Scientist: The target is the HTH CENPB-type domain-containing protein from Pleosporales: MGAEYIAGYNRIPLSEAVRIAQNSESGVDHRLATFLESKLGEVWSKLQTQPNYILPPDEFALINYYRSRFGNNEIITKAIKRFWDNHRGSR

The starting nanobody, numbered sequentially along its chain, is: QLQLVESGGGLVQAGGSLRLSCTASGSTGDMGWFRQGPGKEREFVAVIESIGGNTYYVDSVKGRFTISRDNAKNTLYLQMNSLKSEDTAVYYCAAFVITSSSPEFYWGKGTRVTVSS

A model of the two together, with the target as the first chain:
């Protein structure tokens, strides 16, 4: 519903939208940037209101794309640590 | 595709030090170390961010282990000081990389660290 960016005829996952933005050579398309900023606001709200929230991999990728914006923000650094603490790999 | 090769494991006395290395075959995002002790699940040890170089550690190694990265050599390091028997494990190098449709973690084959008393 609001979780996917529309690219032509098909919606794409958040992680794909982040990858497209990362690979942009001349800057991010305005509509893509607006979508990513909206998703960032949603993730930020969850992090502020749920102290034990564990980012799924696609939201973690989004946070990493905007990482410099947060600097050493305590909420973000704790969320990043929780992500890694809870990830066990594919074994 | 991406390959991660760990080295530097071995047998060391408690209180001693050891340095692990992990060489990546190409560009990576964030990289880190995990470990799996006998009869245990794999657990997070340390990670270093690709942007800004921020580091995060599991509490049990904080102050004793230092993660670092040499981007020119595509090599990740783990300096392990004041080793304890509880640090005995196979240590795995990991890299977080975004692919075309989803993020992926790449893993090395591991290097064995045994801490004797």
């Amino acid at each position: 519903m609001g979780a996917e960016y529309i690219a032509g005829y098909n919606r794409i996952p958040l992680s794909e939208a982040v990858r497209i933005a990362q690979n942009s050579e001349s800057g991010v398309d305005h509509r893509l940037a607006t979508f990513l900023e909206s998703k960032l606001g949603e993730v930020w709200s969850k992090l502020q209101t749920q102290p034990n929230y564990i980012l799924p991999p696609d939201e973690f990728a989004l946070i990493n794309y905007y990482r410099s914006r947060f600097g050493n923000n305590e909420i973000i650094t704790k969320a990043i640590k929780r992500f890694w603490d809870n990830h066990r790999g594919s074994r | 595709q991406l390959q991660l090769v760990e080295s530097g494991g071995g047998l060391v006395q408690a209180g001693g030090s050891l340095r692990l290395s992990c060489t990546a075959s190409g560009s990576t995002g964030d990289m880190g170390w995990f470990r799996q002790g006998p009869g245990k699940e794999r657990e997070f040890v340390a990670v270093i961010e690709s942007i800004g170089g921020n580091t995060y550690y599991v509490d049990s190694v904080k102050g004793r282990f230092t993660i670092s990265r040499d981007n020119a050599k595509n090599t990740l390091y783990l300096q392990m000081n004041s080793l304890k028997s509880e640090d005995t494990a196979v240590y795995y190098c990991a890299a977080f990389v975004i692919t075309s449709s989803s993020p992926e973690f790449y893993w090395g084959k591991g290097t064995r660290v045994t801490v004797s008393s």

All structures and binding effects here are computed, not measured.

Tell me if Phe105Trp in the binder compromises binding.

Colleague: No, predicted binding is about the same. Either ring rests against the target's Phe83, Trp84 and His87. Tryptophan adds a hydrogen bond to His87, but the binder's Phe96 loses contact with Trp84, so gain and loss may cancel. The starting design remains the parent sequence.

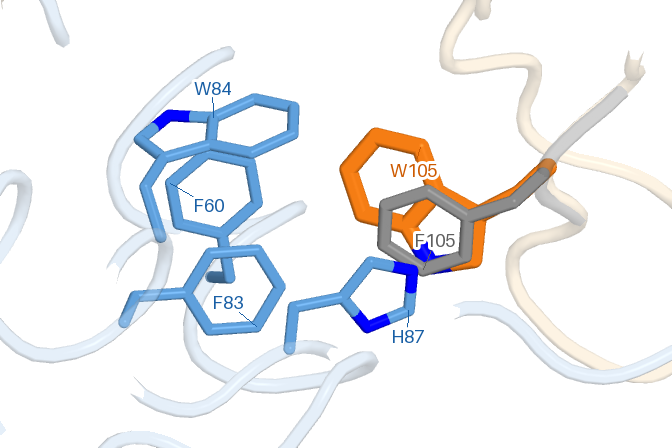
Phe105Trp, with the old side chain gray, the new one orange, and the target's Phe60, Phe83, Trp84 and His87 blue. Dashes in these pictures mark polar contacts in a single prediction; the text counts only contacts that most of the models share.

Scientist: Is binding gained or reduced with Phe96Leu?

Colleague: Reduced, in the prediction. The binder's Phe96 lies against the target's Phe60, Ala61 and Trp84, bridging two helical stretches. The leucine design has no reliable placement on the target, perhaps because a smaller, nonaromatic side chain spans that gap poorly.

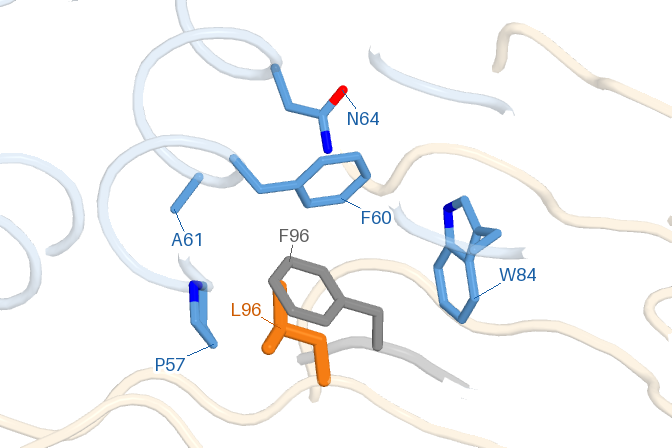
Phe96Leu among the target's Pro57, Phe60, Ala61, Asn64 and Trp84.

Scientist: After Val47Met, does binding to the target go down?

Colleague: Yes, it is predicted to go down. The binder's Val47, a framework residue, touches the target's Trp84. Methionine is also hydrophobic, but longer and more flexible, and may fit less neatly. Its contacts are unclear because the modelled complex is uncertain.

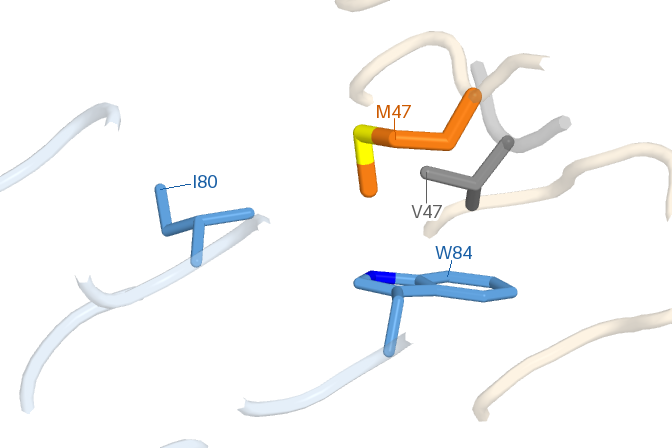
Val47Met beside the target's Ile80 and Trp84.

Scientist: What is your verdict on Phe96Glu + Thr99Ala: a help, a hindrance, or neither?

Colleague: A hindrance to predicted binding, with no dependable pose. The binder's Thr99 only grazes the target's Glu16 and Arg19, whereas Phe96 sits on a hydrophobic patch where burying a charge would be costly. Glutamate is the likelier cause, though this design cannot separate the two replacements.

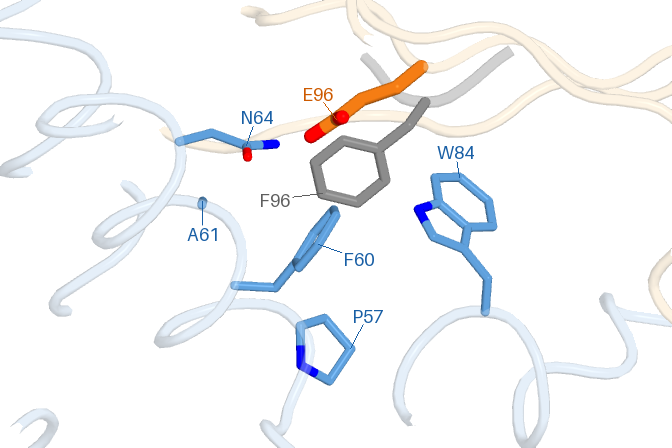
Phe96Glu, laid onto the earlier design's pose, near the target's Phe60, Ala61 and Trp84.

Scientist: Would Asn54Asp bind any differently from the parent sequence?

Colleague: Yes, more weakly, as modelled. The binder's Asn54, in its second variable loop, just brushes the target's Arg67 and Asn72. An acid near arginine might seem attractive, but this design has no trustworthy pose, and those faint contacts do not explain the loss.

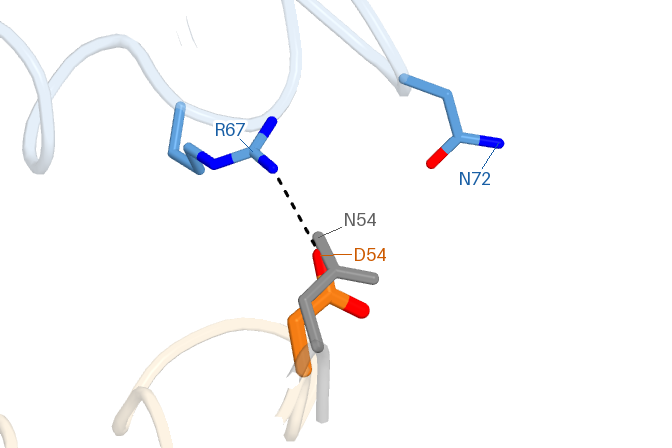
Asn54Asp near the target's Arg67 and Asn72.

Scientist: Tell me plainly whether Phe96Gln helps or harms binding.

Colleague: It harms predicted binding and leaves the binder's placement in doubt. Glutamine is uncharged, but its polar amide is probably a poor partner for the target's Phe60 and Trp84. Since leucine also falls short, the ring's size and shape seem to matter beyond hydrophobicity alone.

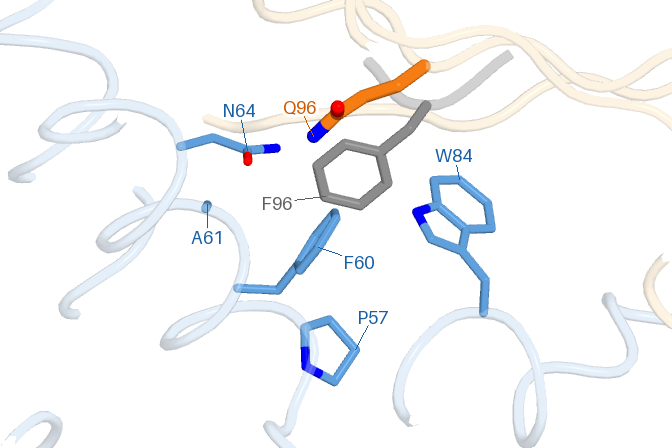
Phe96Gln, laid onto the earlier design's pose, near the target's Phe60, Ala61 and Trp84.

Scientist: Tell me if Phe105Ile compromises binding.

Colleague: It doesn't; it strengthens predicted binding, and this design becomes the parent sequence. Isoleucine, in the binder's third variable loop, meets the target's Phe83, Trp84 and His87 just as phenylalanine does. A compact, branched side chain may nest better among those rings, although the unchanged partners leave the reason open.

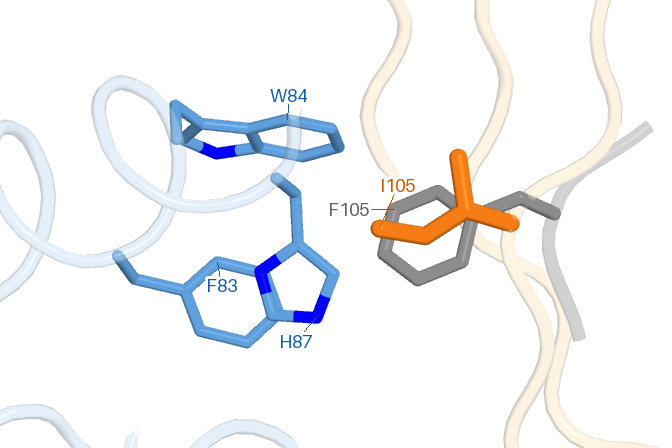
Phe105Ile against the target's Phe83, Trp84 and His87.

Scientist: Is binding gained or reduced with Tyr56Thr?

Colleague: Predicted binding is reduced. The binder's Tyr56 hydrogen-bonds to the target's Arg67 while lying against Thr77 and Ile80. Threonine keeps a hydroxyl but is probably too short to do both jobs, and no convincing pose emerges for it.

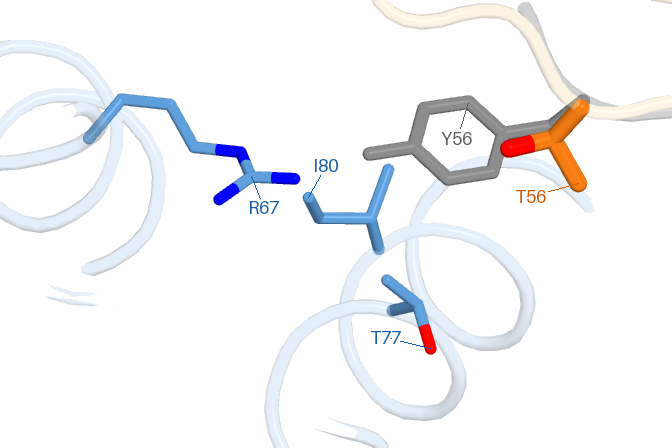
Tyr56Thr with the target's Arg67, Thr77 and Ile80.

Scientist: Does binding go down after Val47Leu?

Colleague: Yes, predicted binding drops sharply, and the complex cannot be modelled with confidence. Leucine is only one carbon larger than valine, but it branches farther from the backbone. The space beside the target's Trp84 may not accommodate that shape.

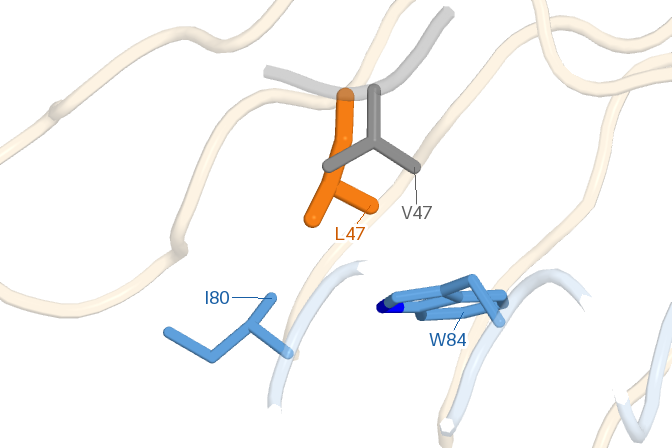
Val47Leu beside the target's Ile80 and Trp84.

Scientist: Is Tyr56Thr + Pro103Thr a help, a hindrance, or neither?

Colleague: A hindrance, by the prediction, with no settled pose. Besides the tyrosine, the binder gives up Pro103, which rests on the target's Ser15 and Pro57. Tyr56Thr is unfavorable alone, so all this says about Pro103Thr is that it fails to rescue it.

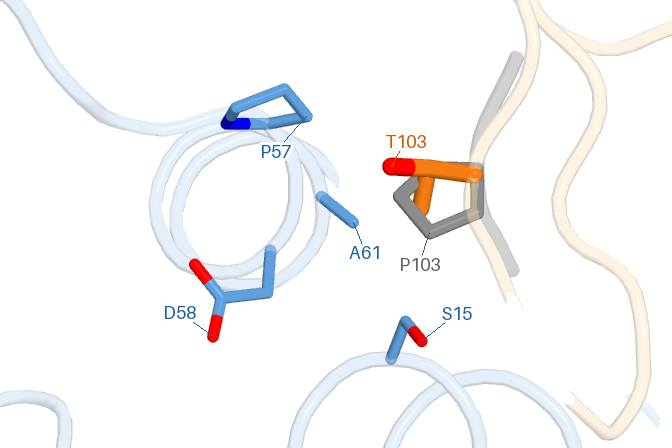
Pro103Thr near the target's Ser15, Pro57, Asp58 and Ala61.

Scientist: Would Asp30Phe bind any differently from the parent sequence?

Colleague: Yes, it is expected to bind far more weakly. The binder's Asp30, in the first variable loop, hydrogen-bonds to the target's Asn64. A phenylalanine side chain cannot make that bond and may crowd the site, though its position is too uncertain to tell.

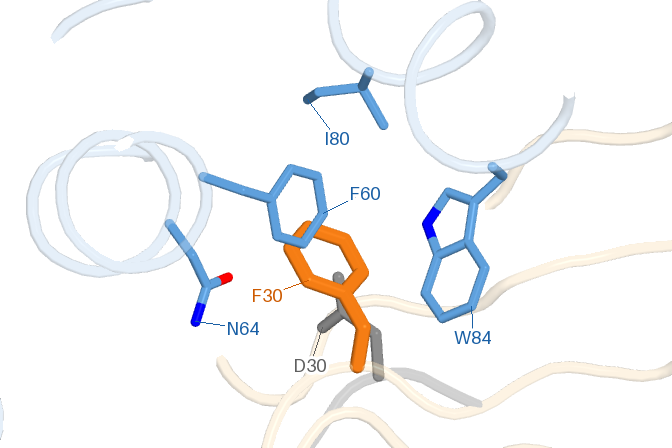
Asp30Phe among the target's Phe60, Asn64, Ile80 and Trp84.

Scientist: Tell me plainly whether Asp30Val helps or harms.

Colleague: It harms computed binding. Valine touches the target's Trp84 but forfeits the hydrogen bond to Asn64, and the binder's Phe44 loses contact with the target's Asp85. Both hydrophobic replacements at position 30 fare worse than aspartate, suggesting that the polar link is worth more than added packing.

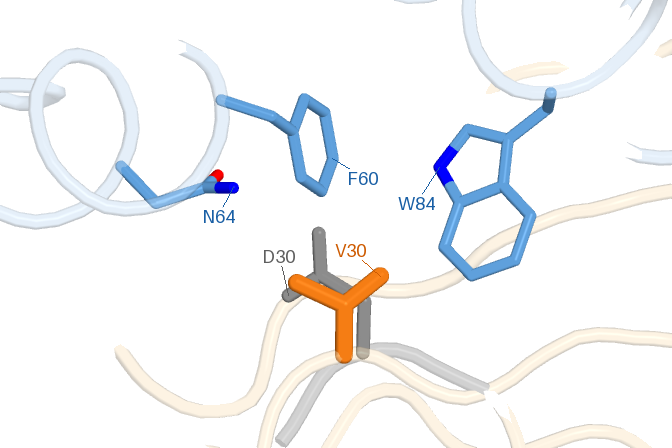
Asp30Val with the target's Phe60, Asn64 and Trp84.

Scientist: Tell me if Glu49Val compromises binding.

Colleague: Yes, predicted binding is severely compromised. The binder's Glu49 lies along the target's Arg67 and forms a salt bridge with it. Valine has neither the charge nor the reach, which may be why this design finds no reliable pose.

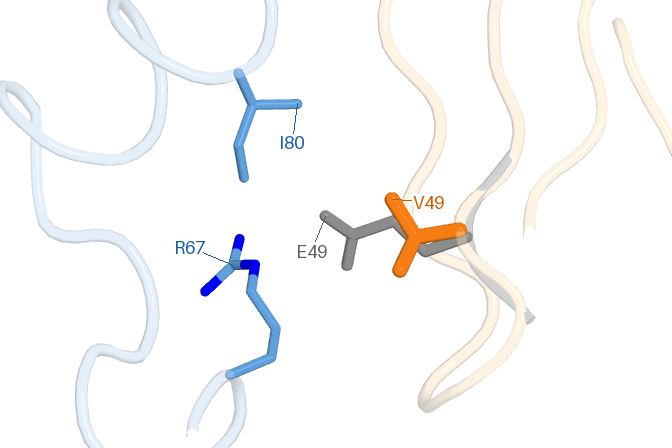
Glu49Val, laid onto the earlier design's pose, near the target's Arg67 and Ile80.

Scientist: Is binding gained or reduced with Val47Lys?

Colleague: Greatly reduced, as computed, and the binder's placement is unresolved. Lysine brings a long, charged side chain to where valine meets the target's Trp84. Like methionine and leucine, it may be too large, and burying its charge would add a further cost.

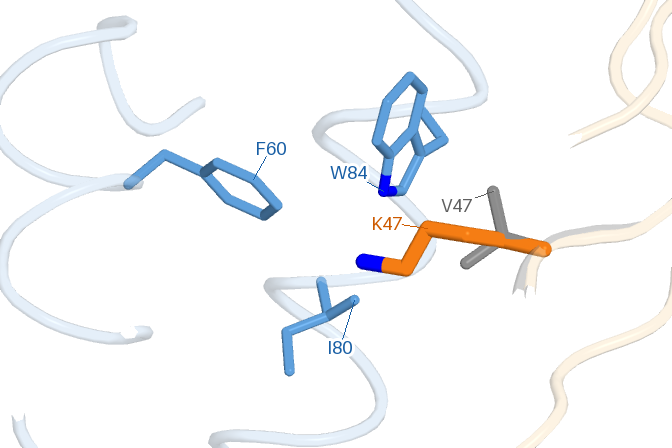
Val47Lys, laid onto the earlier design's pose, near the target's Phe60, Ile80 and Trp84.

Scientist: After Pro103Ala, does binding go down?

Colleague: No, predicted binding goes up instead, and this becomes the parent sequence. Alanine keeps the contact with the target's Pro57 but lets go of Ser15. Meanwhile the binder's Ile98 picks up Ser15, and its Phe96 reaches Pro57. Removing proline's rigid ring may let the loop settle more closely onto the target.

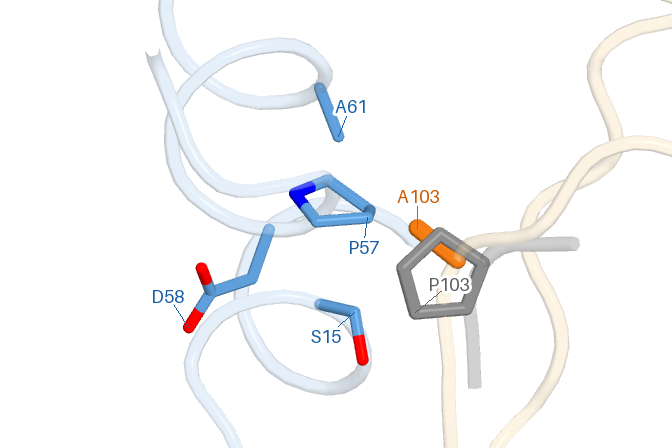
Pro103Ala near the target's Ser15, Pro57, Asp58 and Ala61.

Scientist: Your verdict on Ile98Leu + Ser102Lys: a help, a hindrance, or neither?

Colleague: A help to predicted binding, so both enter the parent sequence. Leucine keeps the contacts with the target's Ser15, Arg19 and Ala61 and adds hydrophobic Val18. At binder position 102, serine skims the target's Ser15 and Arg91, and lysine skims only Ser15. Elsewhere, the binder's Arg42 gains a hydrogen bond to the backbone of the target's Arg88, and the binder's Asp59 forms a salt bridge with the target's Lys81. Better packing is plausible, but neither replacement can take the credit alone.

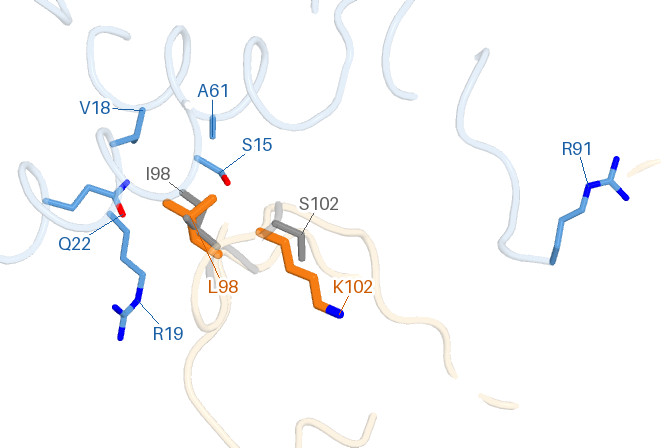
Ile98Leu + Ser102Lys with the target's Ser15, Val18, Arg19, Gln22, Ala61 and Arg91.

Scientist: Would Glu49Asp + Asn54Asp bind any differently from the parent sequence?

Colleague: Yes, far more weakly in the prediction. The binder's Asp49 keeps glutamate's charge but holds no lasting contact, apparently too short to bridge to the target's Arg67. Its Asp54 only brushes that arginine. The binder's Phe44 and Asp59 also lose the target's Trp84 and Lys81, respectively. Asn54Asp is unfavorable alone in the starting design, so both replacements may contribute.

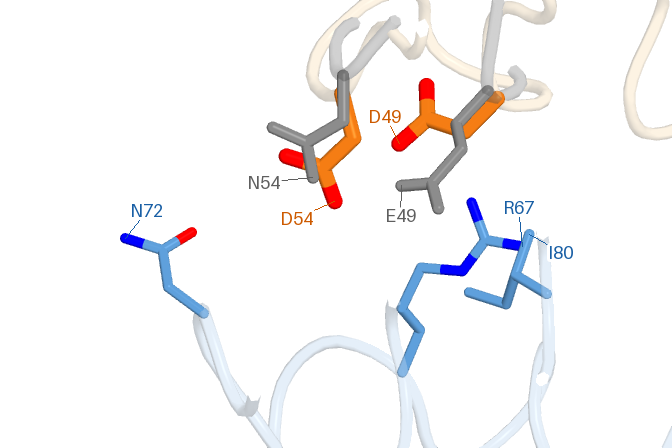
Glu49Asp + Asn54Asp near the target's Arg67, Asn72 and Ile80.

Scientist: Tell me plainly whether Val47Met helps or harms in this parent sequence.

Colleague: It harms predicted binding greatly. Here methionine does touch the target's Trp84, as valine does, but the salt bridge from the binder's Asp59 to the target's Lys81 disappears. The extra length may nudge the neighboring surfaces apart.

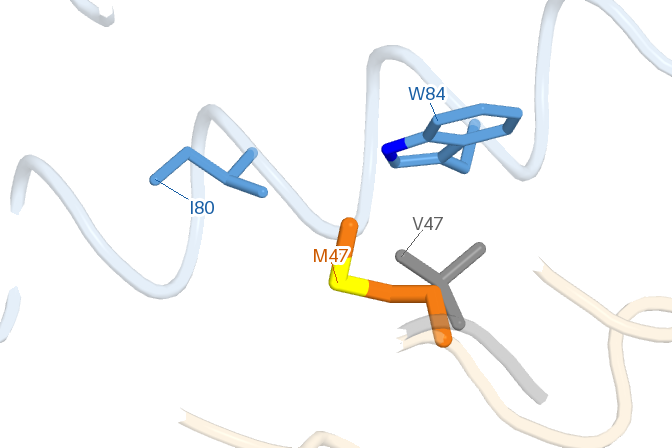
Val47Met with the target's Ile80 and Trp84.

Scientist: Tell me if Leu98Asp + Ile105Leu compromises binding.

Colleague: Yes, predicted binding is badly compromised, with no credible pose. Aspartate puts a charge where the binder's Leu98 meets the target's Val18 and Ala61, and nearby Arg19 apparently does not compensate. Leucine at binder position 105 changes the shape facing the target's Phe83, Trp84 and His87. The aspartate looks more disruptive, but the effects cannot be separated.

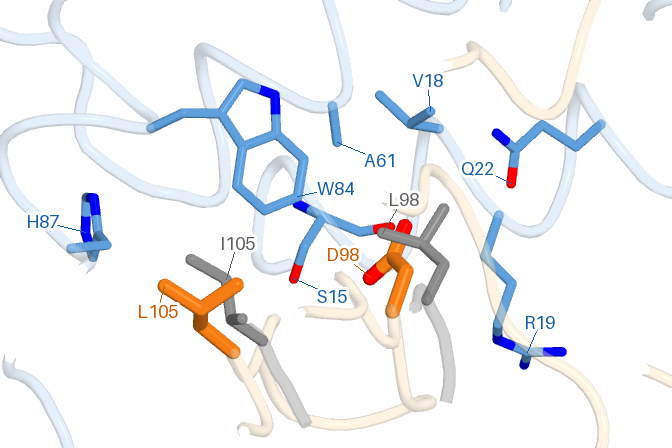
Leu98Asp + Ile105Leu with the target's Ser15, Val18, Arg19, Ala61, Trp84 and His87.

Scientist: Which design is best overall?

Colleague: The one carrying Ile98Leu + Ser102Lys + Pro103Ala + Phe105Ile. Its predicted binding is far better than the starting design's, with moderate confidence in the modelled interface. Its sequence is: QLQLVESGGGLVQAGGSLRLSCTASGSTGDMGWFRQGPGKEREFVAVIESIGGNTYYVDSVKGRFTISRDNAKNTLYLQMNSLKSEDTAVYYCAAFVLTSSKAEIYWGKGTRVTVSS

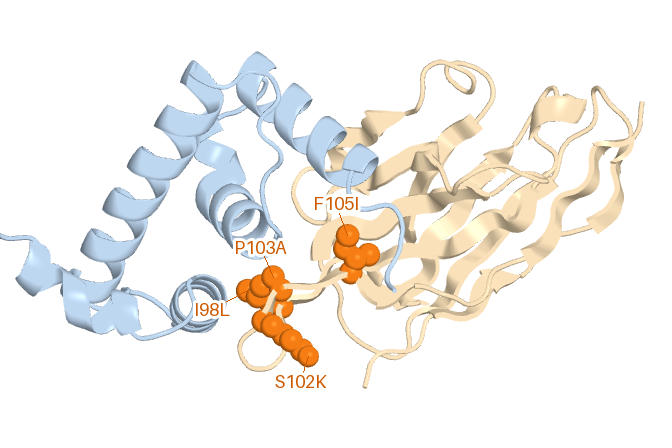
The whole final complex, with the target pale blue, the binder pale orange, and side chains that differ from the start as orange spheres.

Scientist: What does this target want from a binder?

Colleague: The predictions favor a closely fitted hydrophobic surface around the target's helical Trp84, supplied by the binder's Phe34, Phe44, Val47, Phe96 and Ile105. Position 47 does best with small valine, 96 with an aromatic ring, and 105 with branched isoleucine. They also favor alanine at 103 against the target's Pro57, and leucine at 98 against its Val18, although that gain appears only together with the binder's Lys102.

Polar links surround this core. The binder's Asp30 bonds to the target's Asn64, while Glu49 and Tyr56 have the reach to hold the target's Arg67. The binder's acidic Asp59 and Glu41 pair with the target's Lys81 and Arg88, and the binder's Arg42 and Trp107 also engage the loop carrying Arg88.

In the binder, the predictions argue against longer side chains at 47, losing the ring at 96, hydrophobic residues at 30, shorter ones at 49 or 56, aspartate at 54 and, less certainly, a charge at 98.